The target was an ADP-ribosyl cyclase/cyclic ADP-ribose hydrolase from grapevine (Vitis), possibly a single domain of the full protein. Its binding site combined aromatic and acidic side chains on helices with lysines and an asparagine in loops. The binder was a nanobody, numbered here sequentially along its chain.

Target sequence: MASTSICRASSTSSNPRSYDVFLSFRGGDTRKNFTDHLYTTLATHGIHTFRDDEELEKGGDIAADLSRAIEESRIFIIIFSKNYAYSRWCLNELLKIIECMTRKESMVVPIFYHVPPRDVRNQSGSFDDAFTFHEKDADQKKKEMVEKWRIALTKAANISGWHVENQ

Starting nanobody: DVQLQASGGGSVQAGGSLRLSCVASQNILEFVAMGWYRQVPGSQRERVALIGDDDAVYAGSVEGRFTISRDNAKNSIYLQMNNLKPEDSAVYYCRATNDFDYWGQGTQVTVSS

In silico complex, binder last:
Amino acid sequence: MASTSICRASSTSSNPRSYDVFLSFRGGDTRKNFTDHLYTTLATHGIHTFRDDEELEKGGDIAADLSRAIEESRIFIIIFSKNYAYSRWCLNELLKIIECMTRKESMVVPIFYHVPPRDVRNQSGSFDDAFTFHEKDADQKKKEMVEKWRIALTKAANISGWHVENQ
Amino acid sequence: DVQLQASGGGSVQAGGSLRLSCVASQNILEFVAMGWYRQVPGSQRERVALIGDDDAVYAGSVEGRFTISRDNAKNSIYLQMNNLKPEDSAVYYCRATNDFDYWGQGTQVTVSS
């Protein structure tokens, strides 16, 4: 299991950073158009960007690849979409990003993609629906994880970011 | 366009049972979640039951009495409603969600004492 050590100030000091931007998103929500367009625009401007779909599809140890990408990224763009919180993968990724932000003072830029920031901050609307599933029959370990996810969402939603509303 | 067709409502005496059906026009495996909501005139829709991949969750007021289920071959979800009470009277709407929310037209459930 990936540890929080990838976000600690003392970890991997010998490794050069290889990413300018890390994109955190739920692929099914953002349509390939929005995330693909953002990725292409960053790449066209010479900004080296990590995007899960390409790196994780190549196989290998997904947890290690993700941990390295987070450690090697300068800026984290988190695309909060309607169904983001349904994905335990996205929520665990968010935890690692927030831990990294706290320890390394990395820059985090939330994008609220067709969701009001208050739904992310308070886990209301579609975010409440998702947490209803996460909380079903939760034992003590799962309750602690759910609380960490909620805190991470609230922290991320309190960061100044961009709100995308147009259709 | 995704279409959801809800049916199975009707009138029943308290203590009775009804089974609601919702048929989707596309493969329901493509949705993140589906569910049933209900609304009485003048109130907001309230969540009754949700079903995801393998999990189902219920509003506290119906837990133990209602069961949501899924039949992937028929692109359908169902709500089995047992031990109905007058406060269960409402228009019941099915919902499916992916990038968008899709709602059925509703089916009336009326429970008389």

In the starting design, the nanobody's V32 and A33 in CDR1 rested against target Y86, while L50, D55 and V57 in CDR2 gathered around target F133. Framework R47 formed salt bridges with target D128 and D129, and CDR3 ran past target K82 and N83.

All structures and outcomes were computed rather than measured, with binding changes reflecting how a structure prediction model rated each interface. Each candidate was built from and compared with the reference, the best design up to that point.

## Candidate 1: L50I+D55Y

With L50I+D55Y in CDR2, computed binding went down. L50 had lain against target D129 and F133, and D55 against F133. The model could not place the variant reliably, so its contacts were unknown. Branching nearer the backbone at 50 or a bulky ring at 55 may have disturbed the fit.

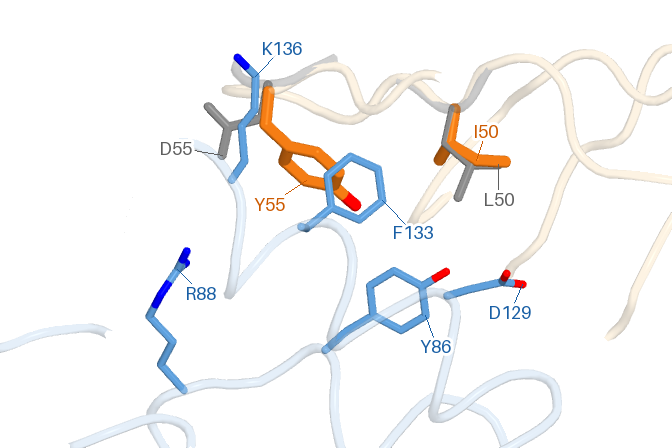
L50I+D55Y laid onto the reference pose near target D129, F133 and K136, with old side chains gray, new ones orange and target residues blue. The close-ups each come from a single predicted structure, whose polar contacts are dashed; the text counts only contacts that most of the models share.

## Candidate 2: A33D+N98H

A33D in CDR1 and N98H in CDR3 were together predicted to diminish binding. A33 had touched target Y86, and N98 had made backbone hydrogen bonds with target K82 and N83. No dependable pose emerged. Burying a carboxylate beside an aromatic ring is often costly, though the histidine could also have been responsible.

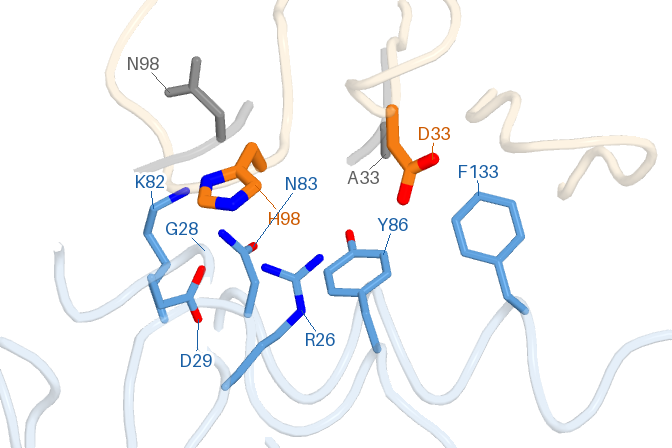
A33D+N98H laid onto the reference pose near target K82, N83 and Y86.

## Candidate 3: A33V+D99L

Computed binding went up with A33V+D99L. In CDR1, valine kept alanine's contact with target Y86 and also reached F133. In CDR3, D99 had formed a salt bridge with target R31 but sat close to the negative charge of target D29. Leucine gave up both the attraction and the repulsion, only grazing that region.

Elsewhere, binder D55 gained a salt bridge with target K136, while T97 and N98 lost their hydrogen bonds to target K82. Fuller aromatic packing and relief of repulsion were both plausible sources of the gain. This candidate became the reference.

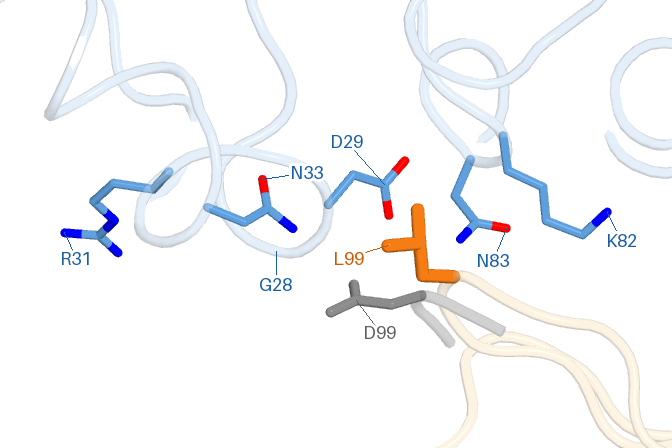
D99L beside target D29, R31, N33, K82 and N83.

## Candidate 4: V32S+F100N

V32S in CDR1 with F100N in CDR3 sent computed binding sharply down. V32 had nestled against target N83 and Y86, whereas F100 had only brushed target K82. The variant's placement was uncertain. Losing valine's nonpolar surface was a likely cost, but phenylalanine may also have supported its own loop.

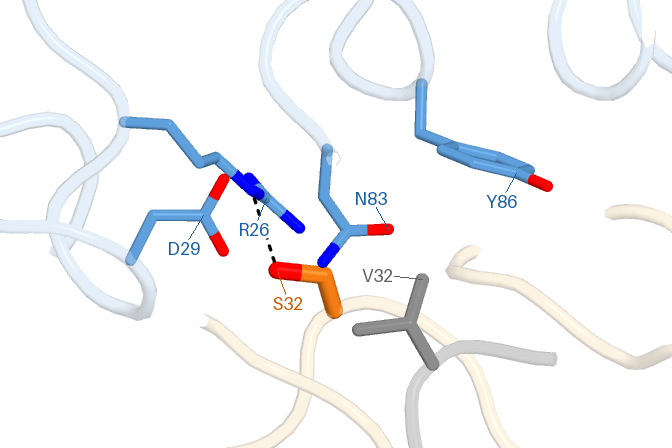
V32S beside target N83 and Y86.

## Candidate 5: V32I

V32I alone was predicted to diminish binding greatly. Isoleucine is just one carbon larger than valine, yet the fit against target N83 and Y86 gave way to a complex the model could not settle. This CDR1 position apparently had little room to spare.

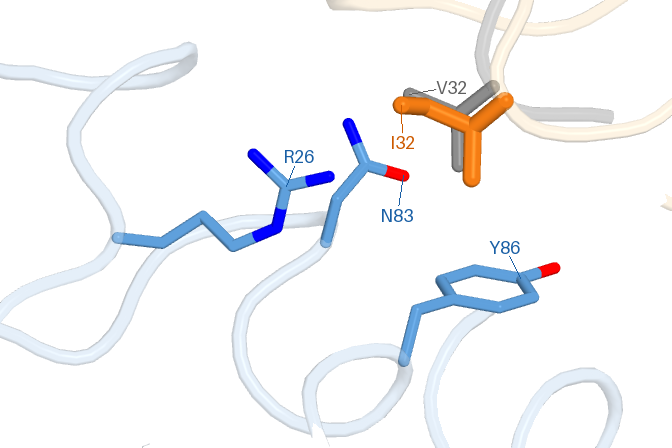
V32I beside target R26, N83 and Y86.

## Candidate 6: L29S+T97S

L29S+T97S was predicted to boost binding. Neither leucine nor serine at CDR1 position 29 engaged the target consistently. In CDR3, T97 had merely leaned on target K82, whereas S97 hydrogen-bonded to it. Binder L99 also settled against target D29, although R95 moved near the positive charge of target K82.

Dropping threonine's methyl group may have let the loop sit more favorably, but an indirect effect of L29S remained possible. Both edits were carried forward.

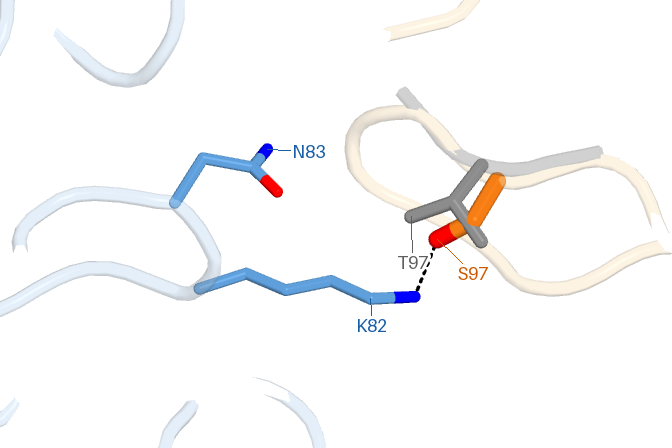
T97S beside target K82 and N83.

## Candidate 7: G52D+F100E

Computed binding rose again with G52D+F100E. In CDR2, glycine had scarcely reached target F133, and aspartate supplied a side chain to rest against it. In CDR3, E100 kept the backbone hydrogen bond to target K82 that F100 made in the reference. A negative charge near that lysine might have helped, though no new salt bridge appeared. The pair entered the reference together.

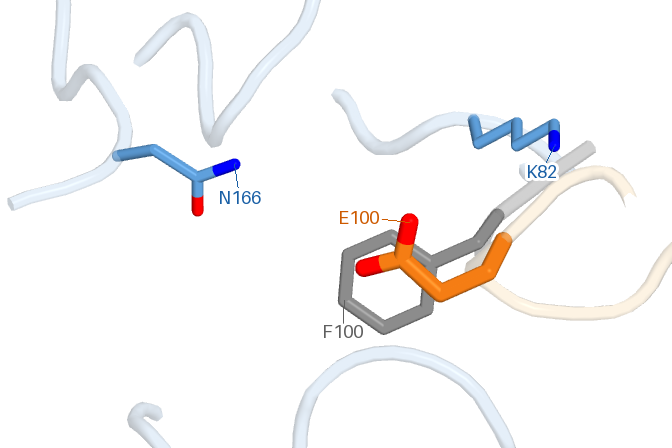
F100E near target K82 and N166.

## Candidate 8: V33W+V57L

V33W+V57L brought computed binding far down. V33 in CDR1 had fitted against target Y86 and F133, and V57 in CDR2 against target T132, F133 and K136. With both enlarged, no trustworthy arrangement was found. Crowding around F133 was a reasonable inference, particularly given tryptophan's size.

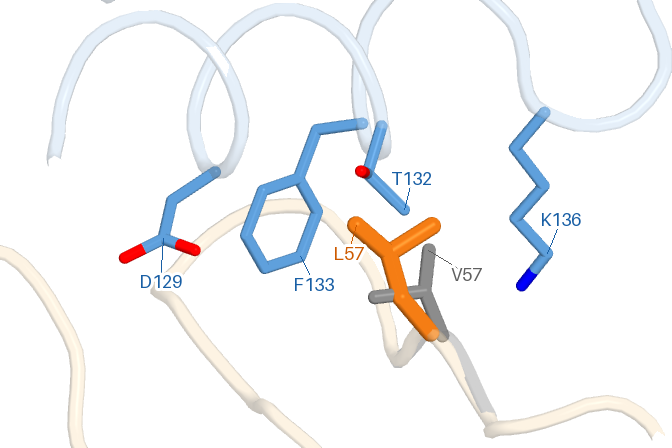
V57L laid onto the reference pose near target T132, F133 and K136.

## Candidate 9: L50H+I51L

The neighboring CDR2 edits L50H+I51L were predicted to diminish binding severely. L50 had covered target D129 and F133, while I51 had only skimmed F133. The nanobody adopted another pose, in which neither new residue kept hold of the target. A polar, rigid histidine may have been a poor substitute for leucine, or the change at 51 may have shifted the strand.

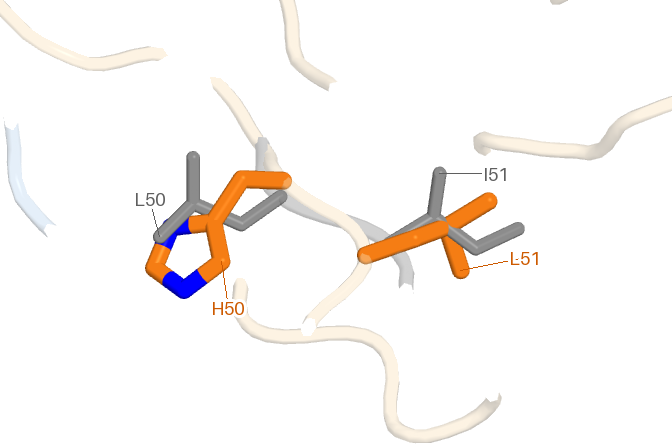
L50H+I51L with the old binder laid onto the new pose and no target residue close enough to draw.

## Candidate 10: V33R+V57Q

Computed binding went down with V33R+V57Q. Both valines had bordered target F133, but the nanobody now docked differently. R33 formed a salt bridge with the target's D52 and lay against its W89, while Q57 met the target's L56. Long polar side chains seemed ill suited to the original aromatic patch, and their new partners evidently did not compensate.

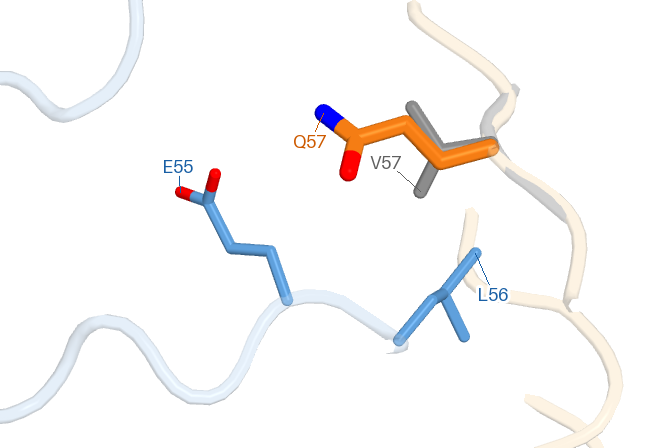
V57Q near target E55 and L56, with the old binder laid onto the new pose.

## Candidate 11: E30R

The charge reversal E30R in CDR1 was predicted to diminish binding. Neither glutamate nor arginine made a lasting contact with the target, so the contacts did not explain the result. Loop shape or longer-range electrostatics may have mattered.

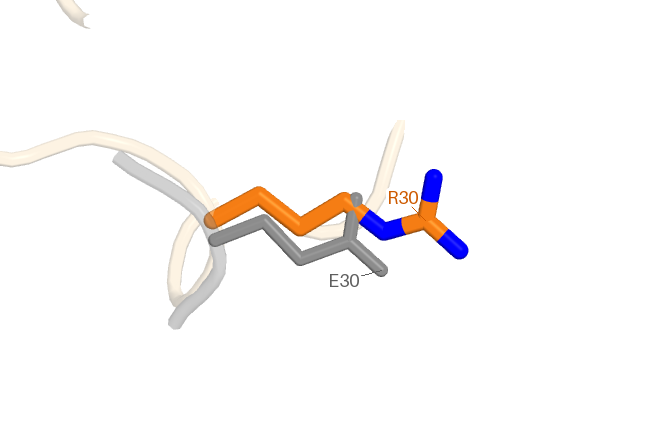
E30R, with no target residue close enough to draw.

## Candidate 12: L50M+S97R

With L50M+S97R, computed binding fell steeply. In CDR2, methionine kept leucine's contacts with target D129 and F133 and added T132. In CDR3, arginine traded serine's hydrogen bond to target K82 for one to N83, lay along K82 and S126, and formed a salt bridge with D129.

Binder D52 gained a hydrogen bond to target Y86, but V33 lost touch with that ring, and E100 lost its backbone bond to target K82. The longer side chains may have made their new contacts at the expense of more useful ones.

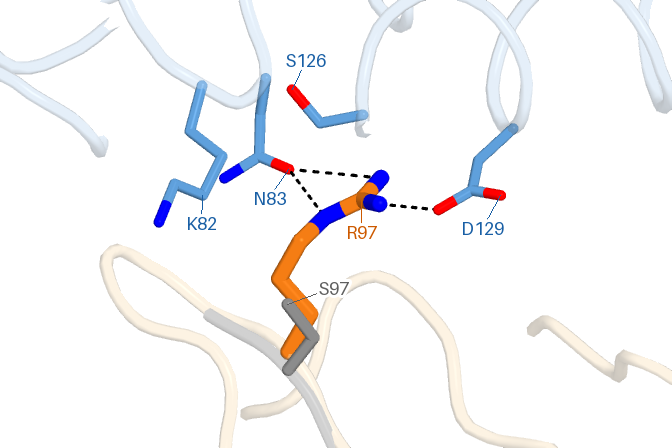
S97R among target K82, N83, S126 and D129.

## Candidate 13: S97K+L99D

S97K+L99D in CDR3 was predicted to diminish binding substantially. S97 and the backbone of L99 had hydrogen-bonded to target K82, and L99 had rested on target D29. The variant could not be positioned with any certainty. Each edit risked repulsion, placing lysine near K82 and returning aspartate to the vicinity of D29.

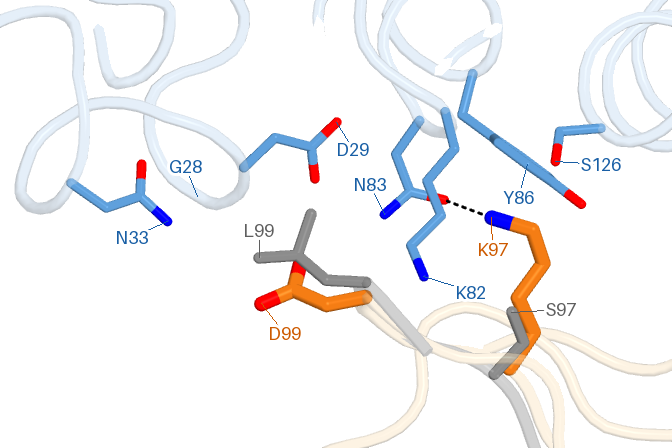
S97K+L99D near target D29, K82 and N83.

## Candidate 14: D52K

D52K alone made computed binding go up. Aspartate at this CDR2 position had touched target F133, and lysine extended that contact to Y86. Binder D55 stopped packing against target K136 but kept its salt bridge.

Lysine's long hydrocarbon stem can lie along aromatic rings, and its charged tip can interact favorably with their faces. Since K52 formed no salt bridge, better coverage of the rings was a plausible explanation. This candidate became the reference.

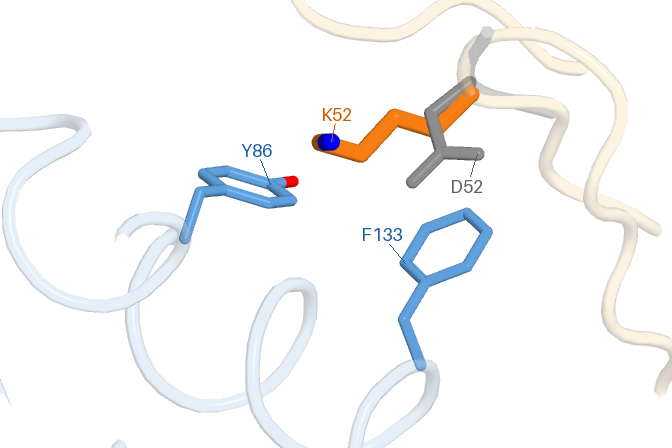
D52K beside target Y86 and F133.

## Candidate 15: L50F+A56D

L50F+A56D in CDR2 lowered computed binding. F50 touched target D129 and F133 as leucine had, and D56 added a salt bridge with target K136 to the existing backbone hydrogen bond. Binder N98 regained its backbone bond to target K82, but R47 lost its hydrogen bond to target T132. The larger ring may have nudged the framework aside, and an exposed salt bridge often contributes little.

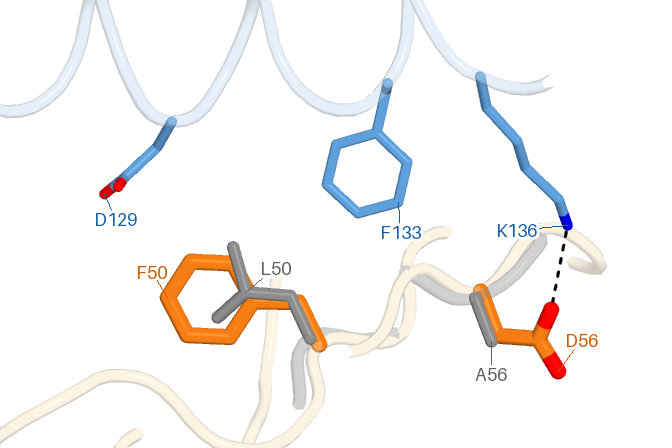
L50F+A56D near target D129, F133 and K136.

## Candidate 16: D55Y+V57S

Computed binding dropped with D55Y+V57S in CDR2. Y55 still touched target F133 but could not keep aspartate's salt bridge with K136. S57 stayed against F133 and hydrogen-bonded to target T132, yet no longer reached K136, and binder R47 lost its own bond to T132. The loosened hold on K136 offered a likely explanation.

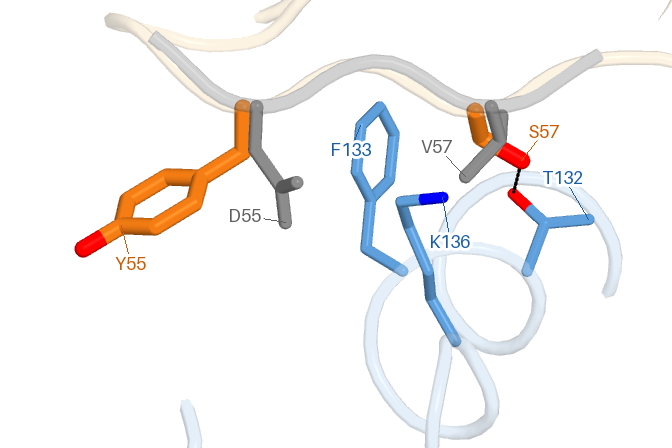
D55Y+V57S near target T132, F133 and K136.

## Candidate 17: L99P+E100Q

L99P+E100Q in CDR3 was predicted to diminish binding. Proline remained against target D29, but neither new residue kept its backbone hydrogen bond to target K82. Binder S97 and N98 also lost their bonds to target K82 and N83, respectively. Proline restricts the backbone and lacks an amide hydrogen, so it may have reshaped the loop, although removing glutamate's charge could have contributed.

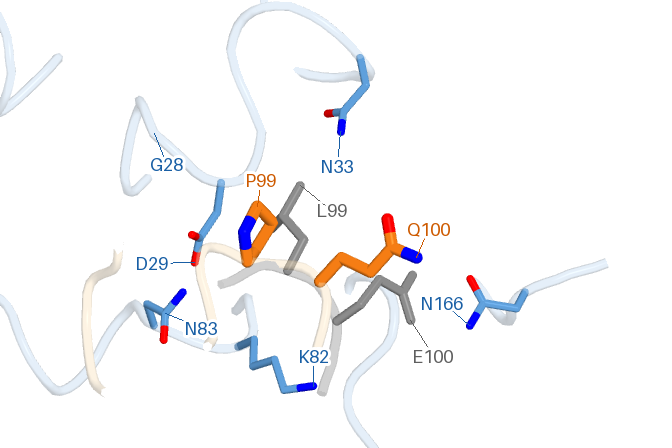
L99P+E100Q near target D29, K82 and N83.

## What the target favored

Candidate 14 was the best design overall, carrying L29S+A33V+G52K+T97S+D99L+F100E relative to the start. Its computed binding was far above that of the starting nanobody, and its interface was predicted with confidence.

Final nanobody: DVQLQASGGGSVQAGGSLRLSCVASQNISEFVVMGWYRQVPGSQRERVALIKDDDAVYAGSVEGRFTISRDNAKNSIYLQMNNLKPEDSAVYYCRASNLEDYWGQGTQVTVSS

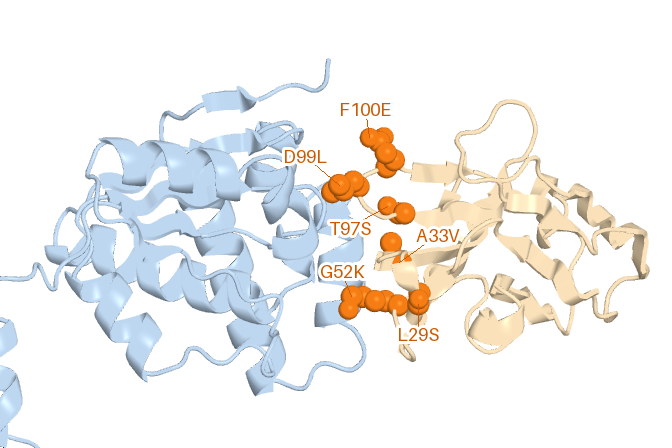
The final complex, with the target pale blue, the binder pale orange and side chains that differ from the start shown as orange spheres.

The predictions favored closely fitted side chains around target Y86 and F133: valine at binder positions 32, 33 and 57, leucine at 50, and a long lysine at 52 spanning both rings. Charged partners bordered this patch, with binder R47 and R95 meeting the acidic D128 and D129 region of the target, and binder D55 meeting target K136.

Along target K82 and N83, the predictions favored a CDR3 with a small hydroxyl side chain at 97, a nonpolar residue at 99 beside target D29, acidic residues at 100 and 101, and a backbone free to hydrogen-bond. Most of these preferences came from paired edits or unchanged residues, so the single-edit results at 32 and 52 were the clearest at the interface.

The predictions argued against even slight enlargement at 32 and against arginine at 30. Less directly, they disfavored bulky or charged residues at 33, replacing L50 or V57, tyrosine at 55, long basic side chains at 97, and aspartate or proline at 99. A new salt bridge was not enough when the existing fit was disturbed.